The site on this HTH cro/C1-type domain-containing protein, from the Terrabacteria group, posed a problem of mixed chemistry. Hydrophobic side chains lay beside arginines, a lysine and a glutamate, so a binder had to cover nonpolar surface while accommodating the charges around it. All structures and binding effects described here were computed, and none has been checked by experiment.

Target sequence: MTNILQNEYRPDYVSAPGETLLETLNAMGMSQAELAKRMERPIKTINEIIQGKATITAETALQLERVLRIPASFWLKREQRYRESLAR

Starting binder sequence: SSKEEAKERAIELFPFVMSKVGRYVGEPIDREEFEKLIEEVLKEAKKLKISKKNIKKIEKAFSEFDGPEISDEFFDSVLSALINIIKKIKQ

This is the structural model for those sequences.
Amino acid sequence: MTNILQNEYRPDYVSAPGETLLETLNAMGMSQAELAKRMERPIKTINEIIQGKATITAETALQLERVLRIPASFWLKREQRYRESLAR
Amino acid sequence: SSKEEAKERAIELFPFVMSKVGRYVGEPIDREEFEKLIEEVLKEAKKLKISKKNIKKIEKAFSEFDGPEISDEFFDSVLSALINIIKKIKQ
């Protein structure tokens, strides 16, 4: 019973933050390698965030804000809600 | 070139919108407060000389708001509109 109606009633759909990050990079013409360089992080870390294998920590969110000028609070809130949607 | 300048201005609008709207994602917002956000975004877009055609695209994305909160789905539609504007300025 529970699965039949959930597809049509999802007013609080949540995108994974890595999907948003990848779309942002593509729009700006910035590679993952360039982002990693500017964040001073390994490219593997960026890859794992985009794939959803790593969480976005406060440090990462602040680095994303510095490089992309997108508020750290956006990244952290999206990460929190995405994780909540997965736990449910 | 004027296309390169237009692209740079559209890219500058992106963090402005993310800052103004993105901080409210998942938060309640009343109609008056939401309309003020739209006005701020459109005022900034005009200041950045975003074309009337692209401003209409932004307005259309915001018109899909149906409250009582800025959902992730609604925000993603605004984000998609901005990204598409930036991409279409490419040569």

In the starting model of this 91-residue minibinder, helix 1 lay against target T24, M28, I70, P71 and F74. Helix 4 reached from target Y13, V14 and S15 across to E23 and A27, and formed salt bridges with target R78 and R81. Each mutant was built on the best design so far, called the baseline, and compared with it.

The first mutant combined E27Q, D76N and I83V and was predicted to be neutral. Binder loop residue 27 lost its salt bridge to target K77. In helix 4, residue 76 lost its hydrogen bond to target S15 and its salt bridge to R78, while the smaller V83 kept target E23 but no longer reached A27. New packing of binder P15 on target I70 and binder M18 on target T20 may have compensated, though the swaps could not be judged separately. The starting design remained the baseline.

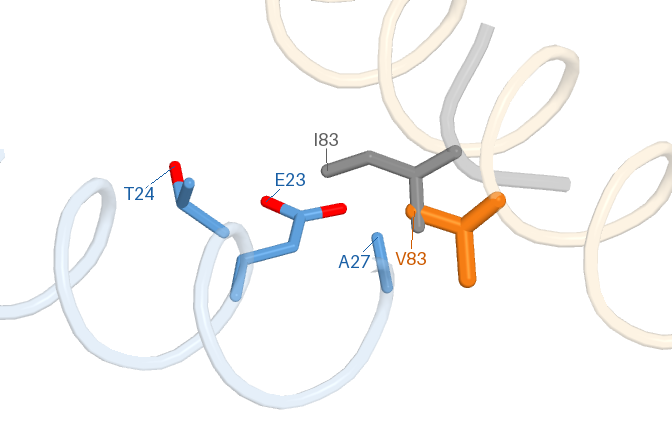
Binder swap I83V near target E23, T24 and A27, with the old side chain gray, the new one orange and target residues blue. Only one of the repeated predictions is pictured each time, with dashes for its possible hydrogen bonds; the text goes by what most predictions agree on, which may be fewer bonds.

K60E, in binder helix 3, left predicted affinity about the same. Neither side chain made lasting contact with the target, which probably explained why a full charge reversal mattered so little. It was not kept.

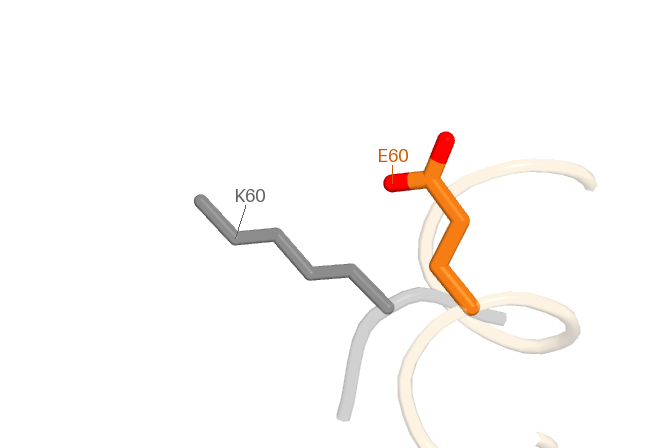
Binder swap K60E, with no target residue near enough to be drawn.

With D30S, computed binding was essentially unchanged. This binder loop position had no steady partner on the target as either aspartate or serine, and the baseline kept D30.

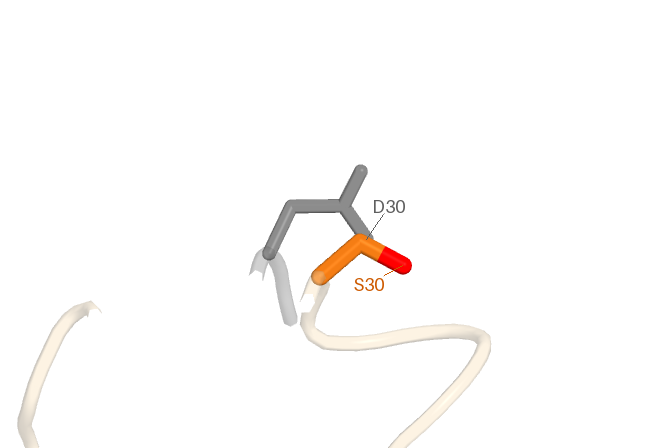
Binder swap D30S, with no target residue within drawing range.

R9N was predicted to be neutral and was set aside. Although it lay in binder helix 1, which did meet the target, position 9 itself stayed out of the interface before and after the swap.

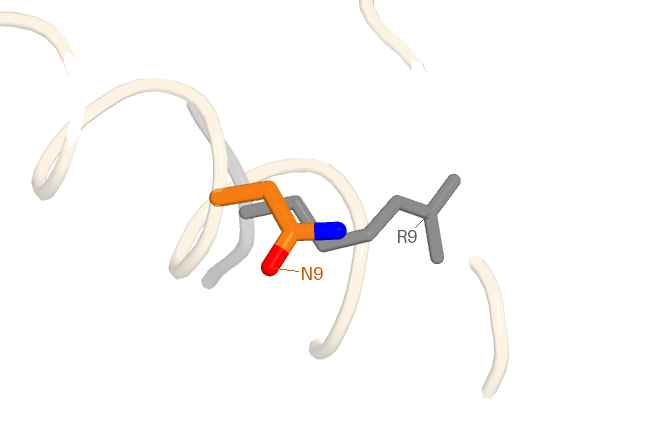
Binder swap R9N, shown without target residues because none lies close enough.

Together, G22A, L79K and I86V were predicted to strengthen binding. In binder helix 1, G22 had only grazed target F74, whereas the methyl group of alanine packed against both P71 and F74. In helix 4, L79 had hardly reached target T20, and lysine instead formed a salt bridge with target E23. V86 gave up most of the contact that isoleucine had made with target A27. Better hydrophobic filling and the new charge pair were both plausible contributors, but no swap was tested alone. All three entered the baseline.

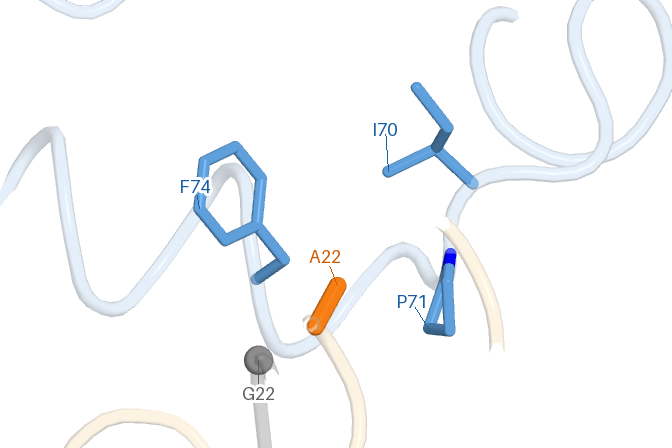
Binder swap G22A beside target I70, P71 and F74.

D76N, made by itself on this baseline, was predicted to destabilize the complex severely. The binder aspartate had paired with target R78, while the uncharged amide only brushed Y13, S15 and R78. Binder D72 also stopped packing on R78, and a new hydrogen bond from binder K79 to target T20 evidently did not make up the loss. The charge appeared important here, although the same swap had been tolerated in the first mutant, among different companions. D76 stayed.

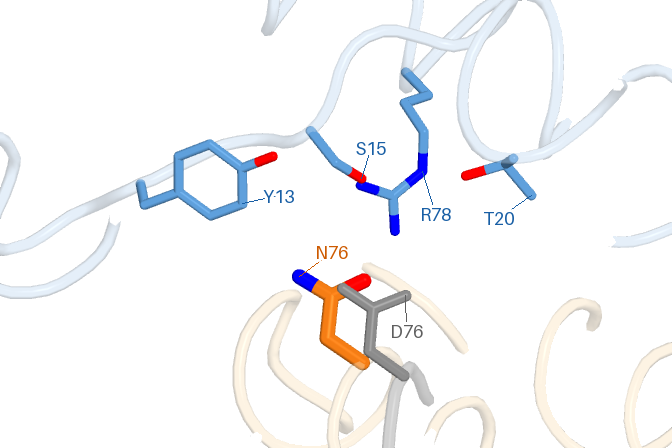
Binder swap D76N among target Y13, S15, T20 and R78.

For D76E, predicted affinity was lower. Glutamate preserved the salt bridge to target R78 and added a hydrogen bond to target S15, so its own contacts did not explain the decline. Around it, binder F75 began packing on R78 and binder D72 ceased to. Both replacements at 76 had thus disturbed D72, suggesting that the length of aspartate mattered along with its charge. The swap was rejected.

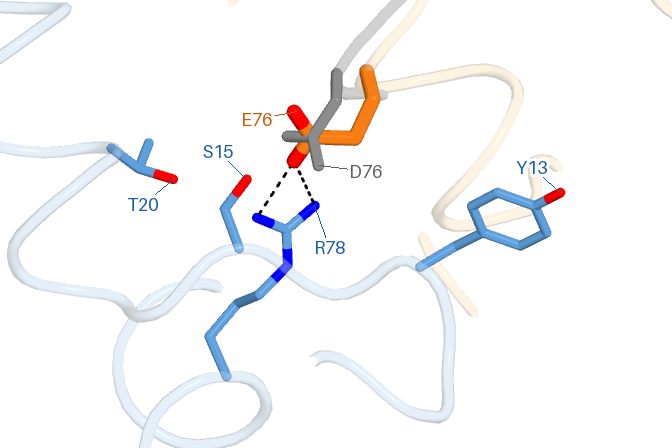
Binder swap D76E with target Y13, S15, T20 and R78.

S19T, in binder helix 1, was predicted to weaken binding. Serine had made only glancing contact with target loop residues R69, I70 and P71, and threonine formed a hydrogen bond to the backbone of R69. The contacts gave no reason for the loss, though a beta-branched residue may have sat less comfortably in the helix. Serine was retained.

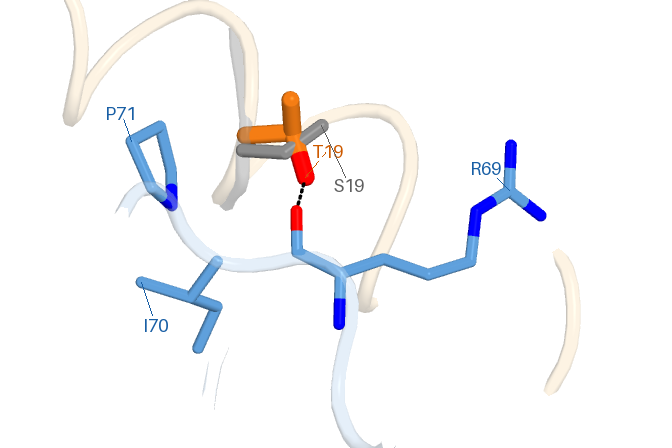
Binder swap S19T against target R69, I70 and P71.

With G26E, computed binding went down sharply. The binder loop glycine had scarcely met target R81, whereas glutamate packed on it and formed salt bridges with both K77 and R81. Those attractive contacts could not account for the outcome. The loop may have needed the backbone freedom of glycine, and binder K79 also came close to the like-charged target R78. The baseline kept G26.

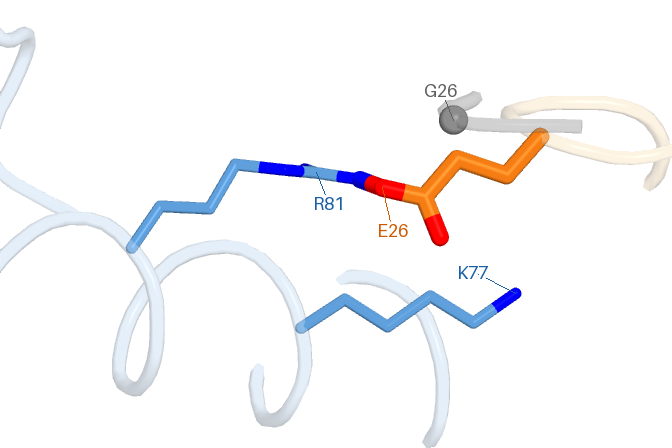
Binder swap G26E next to target K77 and R81.

K79M was predicted to be neutral. Methionine traded the salt bridge with target E23 for packing on target T20, E23 and T24, and binder D76 gained a hydrogen bond to target S15. A flexible nonpolar chain apparently served about as well as the charge pair, but lysine stayed in the baseline.

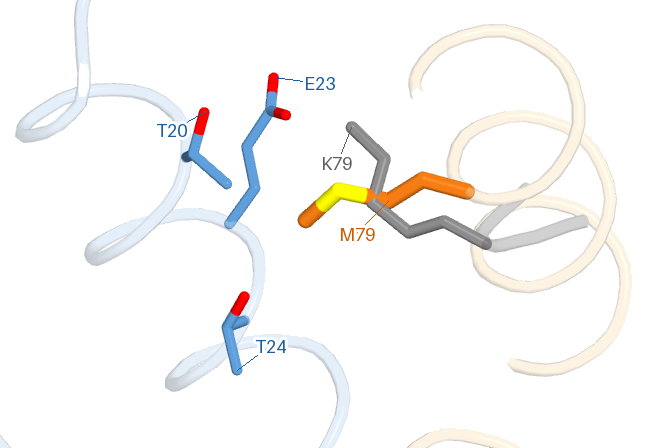
Binder swap K79M alongside target T20, E23 and T24.

K79R was predicted to be strongly deleterious. Arginine kept the salt bridge to target E23 and packed on T20, but also brought its positive charge near target R78. Since lysine and methionine had both been tolerated, the likely difficulty was fitting a bulky guanidinium group beside another arginine. It was discarded.

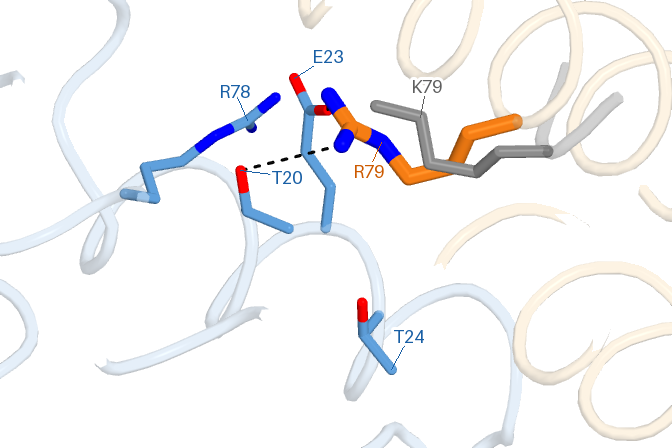
Binder swap K79R with target T20, E23, T24 and R78.

E73Q, in binder helix 4, was predicted to stabilize the complex. Glutamate had made little contact with target Y13, while glutamine formed a hydrogen bond to its backbone. An amide can donate a hydrogen bond as well as accept one, which may have suited this target loop better than a carboxylate. Q73 joined the baseline.

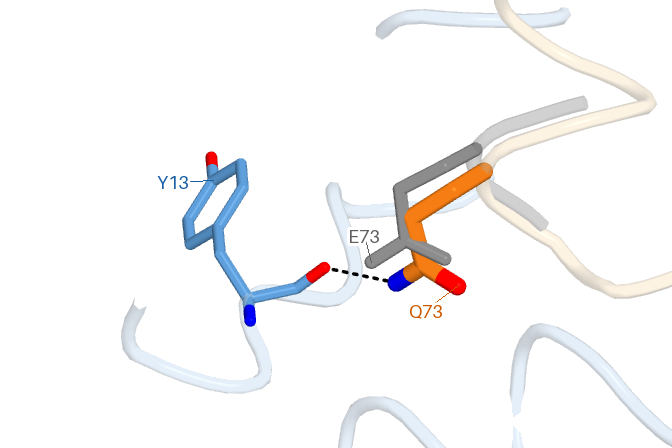
Binder swap E73Q beside target Y13.

For the combination of F14Y, F75Q and I83F, predicted affinity was far lower, and the model gave no reliable placement of the binder. In the baseline, binder F14 had rested on target T24 and A27, F75 on target F74, and I83 on target E23. The swaps added a hydroxyl at the first site, replaced an aromatic ring with a polar amide at the second and added bulk at the third. Any of these could have spoiled the packing, so none could be singled out, and none was kept.

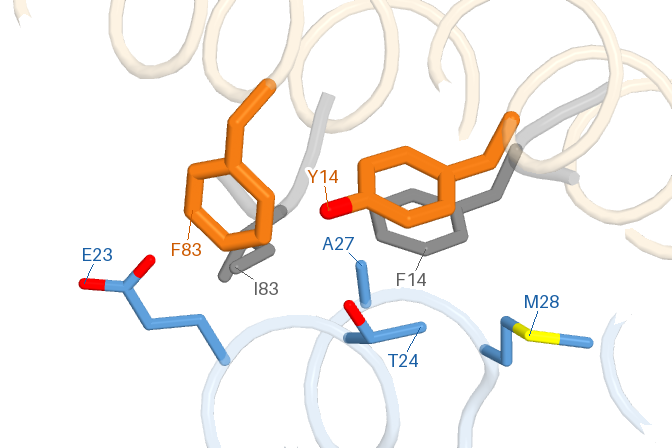
Binder swaps F14Y and I83F near target E23, T24, A27 and M28.

D72I was predicted to weaken binding greatly. This aspartate in binder helix 4 had packed on target R78 and formed salt bridges with R78 and R81. Isoleucine retained the packing alone, which suggested that the arginines needed a countercharge. The baseline was unchanged.

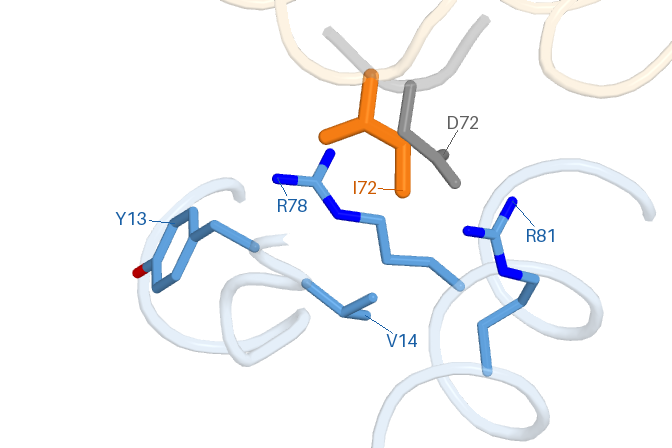
Binder swap D72I among target Y13, V14, R78 and R81.

D72T made computed binding fall steeply and left the position of the binder too uncertain for new contacts to be read. A small polar side chain had failed to replace aspartate just as a hydrophobic one had, again pointing to the charge facing target R78 and R81. D72 remained.

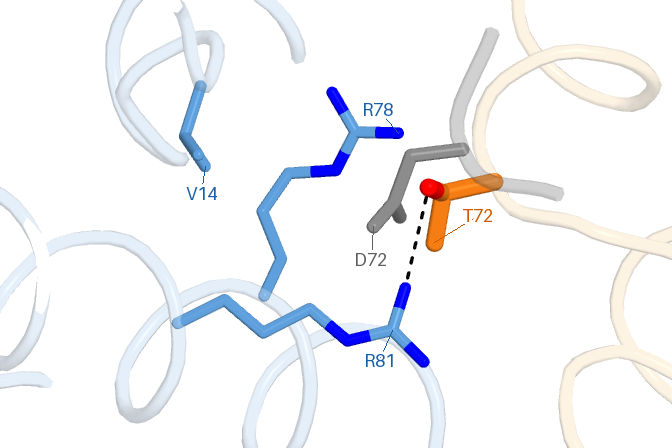
Binder swap D72T with target V14, R78 and R81.

With P15M, in binder helix 1, predicted affinity was much higher. Proline had packed only on target M28, while methionine spread across T24, M28 and L68. Binder S19 also gained a hydrogen bond to the backbone of target R69, and binder D72 gained packing on target V14. The longer, flexible chain probably filled the hydrophobic patch more completely, and removing proline may have let the helix settle more regularly. M15 was carried into the baseline.

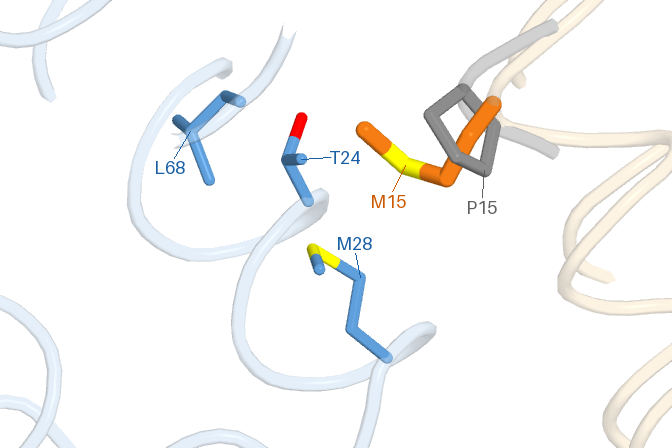
Binder swap P15M against target T24, M28 and L68.

K49G was predicted to be neutral. This binder loop position made no persistent target contact with or without its side chain, and the swap was not adopted.

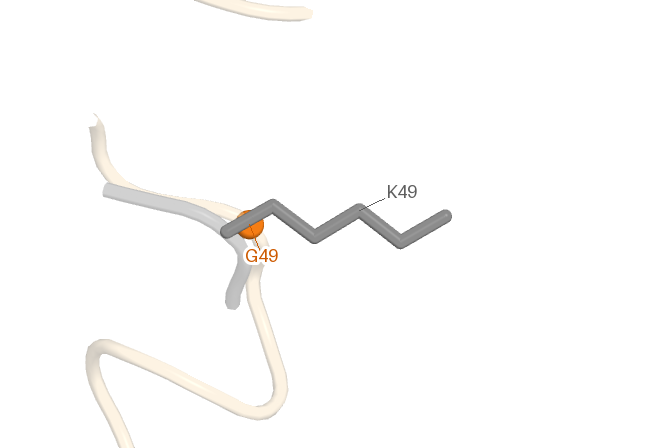
Binder swap K49G, with no target residue close enough to appear.

The best design overall carried P15M, G22A, E73Q, L79K and I86V. Its predicted affinity was far higher than that of the start, and its interface was modeled with confidence.

Final binder sequence: SSKEEAKERAIELFMFVMSKVARYVGEPIDREEFEKLIEEVLKEAKKLKISKKNIKKIEKAFSEFDGPEISDQFFDSVKSALINIVKKIKQ

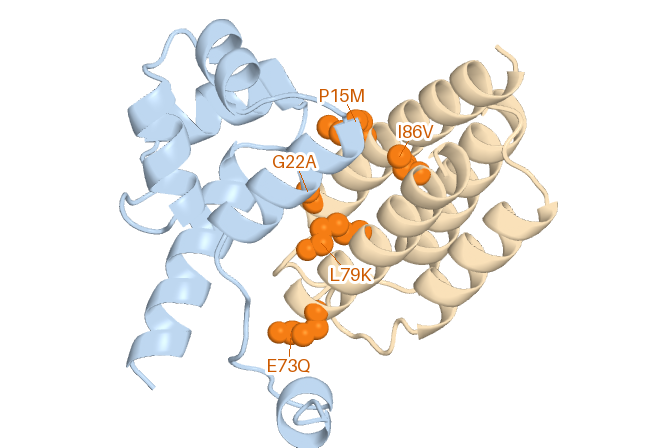
The whole final complex, with the target pale blue, the binder pale orange and side chains that differ from the start as orange spheres.

For this target, the predictions favored a hydrophobic face on binder helix 1, with a long, flexible methionine at 15 reaching target T24, M28 and L68. In the best model, binder I11, F14 and M18 extended that face, A22 lay on target P71 and F74, and V25 and F75 also covered F74. On helix 4, the predictions favored aspartate at both 72 and 76, the pair facing target R78 with D72 also reaching R81. They preferred glutamine at binder 73 for the backbone of target Y13, and accepted lysine or methionine at 79 beside target E23.

The predictions argued against removing the charge at binder 72, neutralizing or lengthening D76 on its own, placing arginine at 79, or making the three packing swaps at 14, 75 and 83 together. They also preferred serine to threonine at binder 19 and glycine to glutamate at 26, even though both replacements added polar contacts. Swaps at binder 9, 30, 49 and 60, away from the interface, offered no computed gain.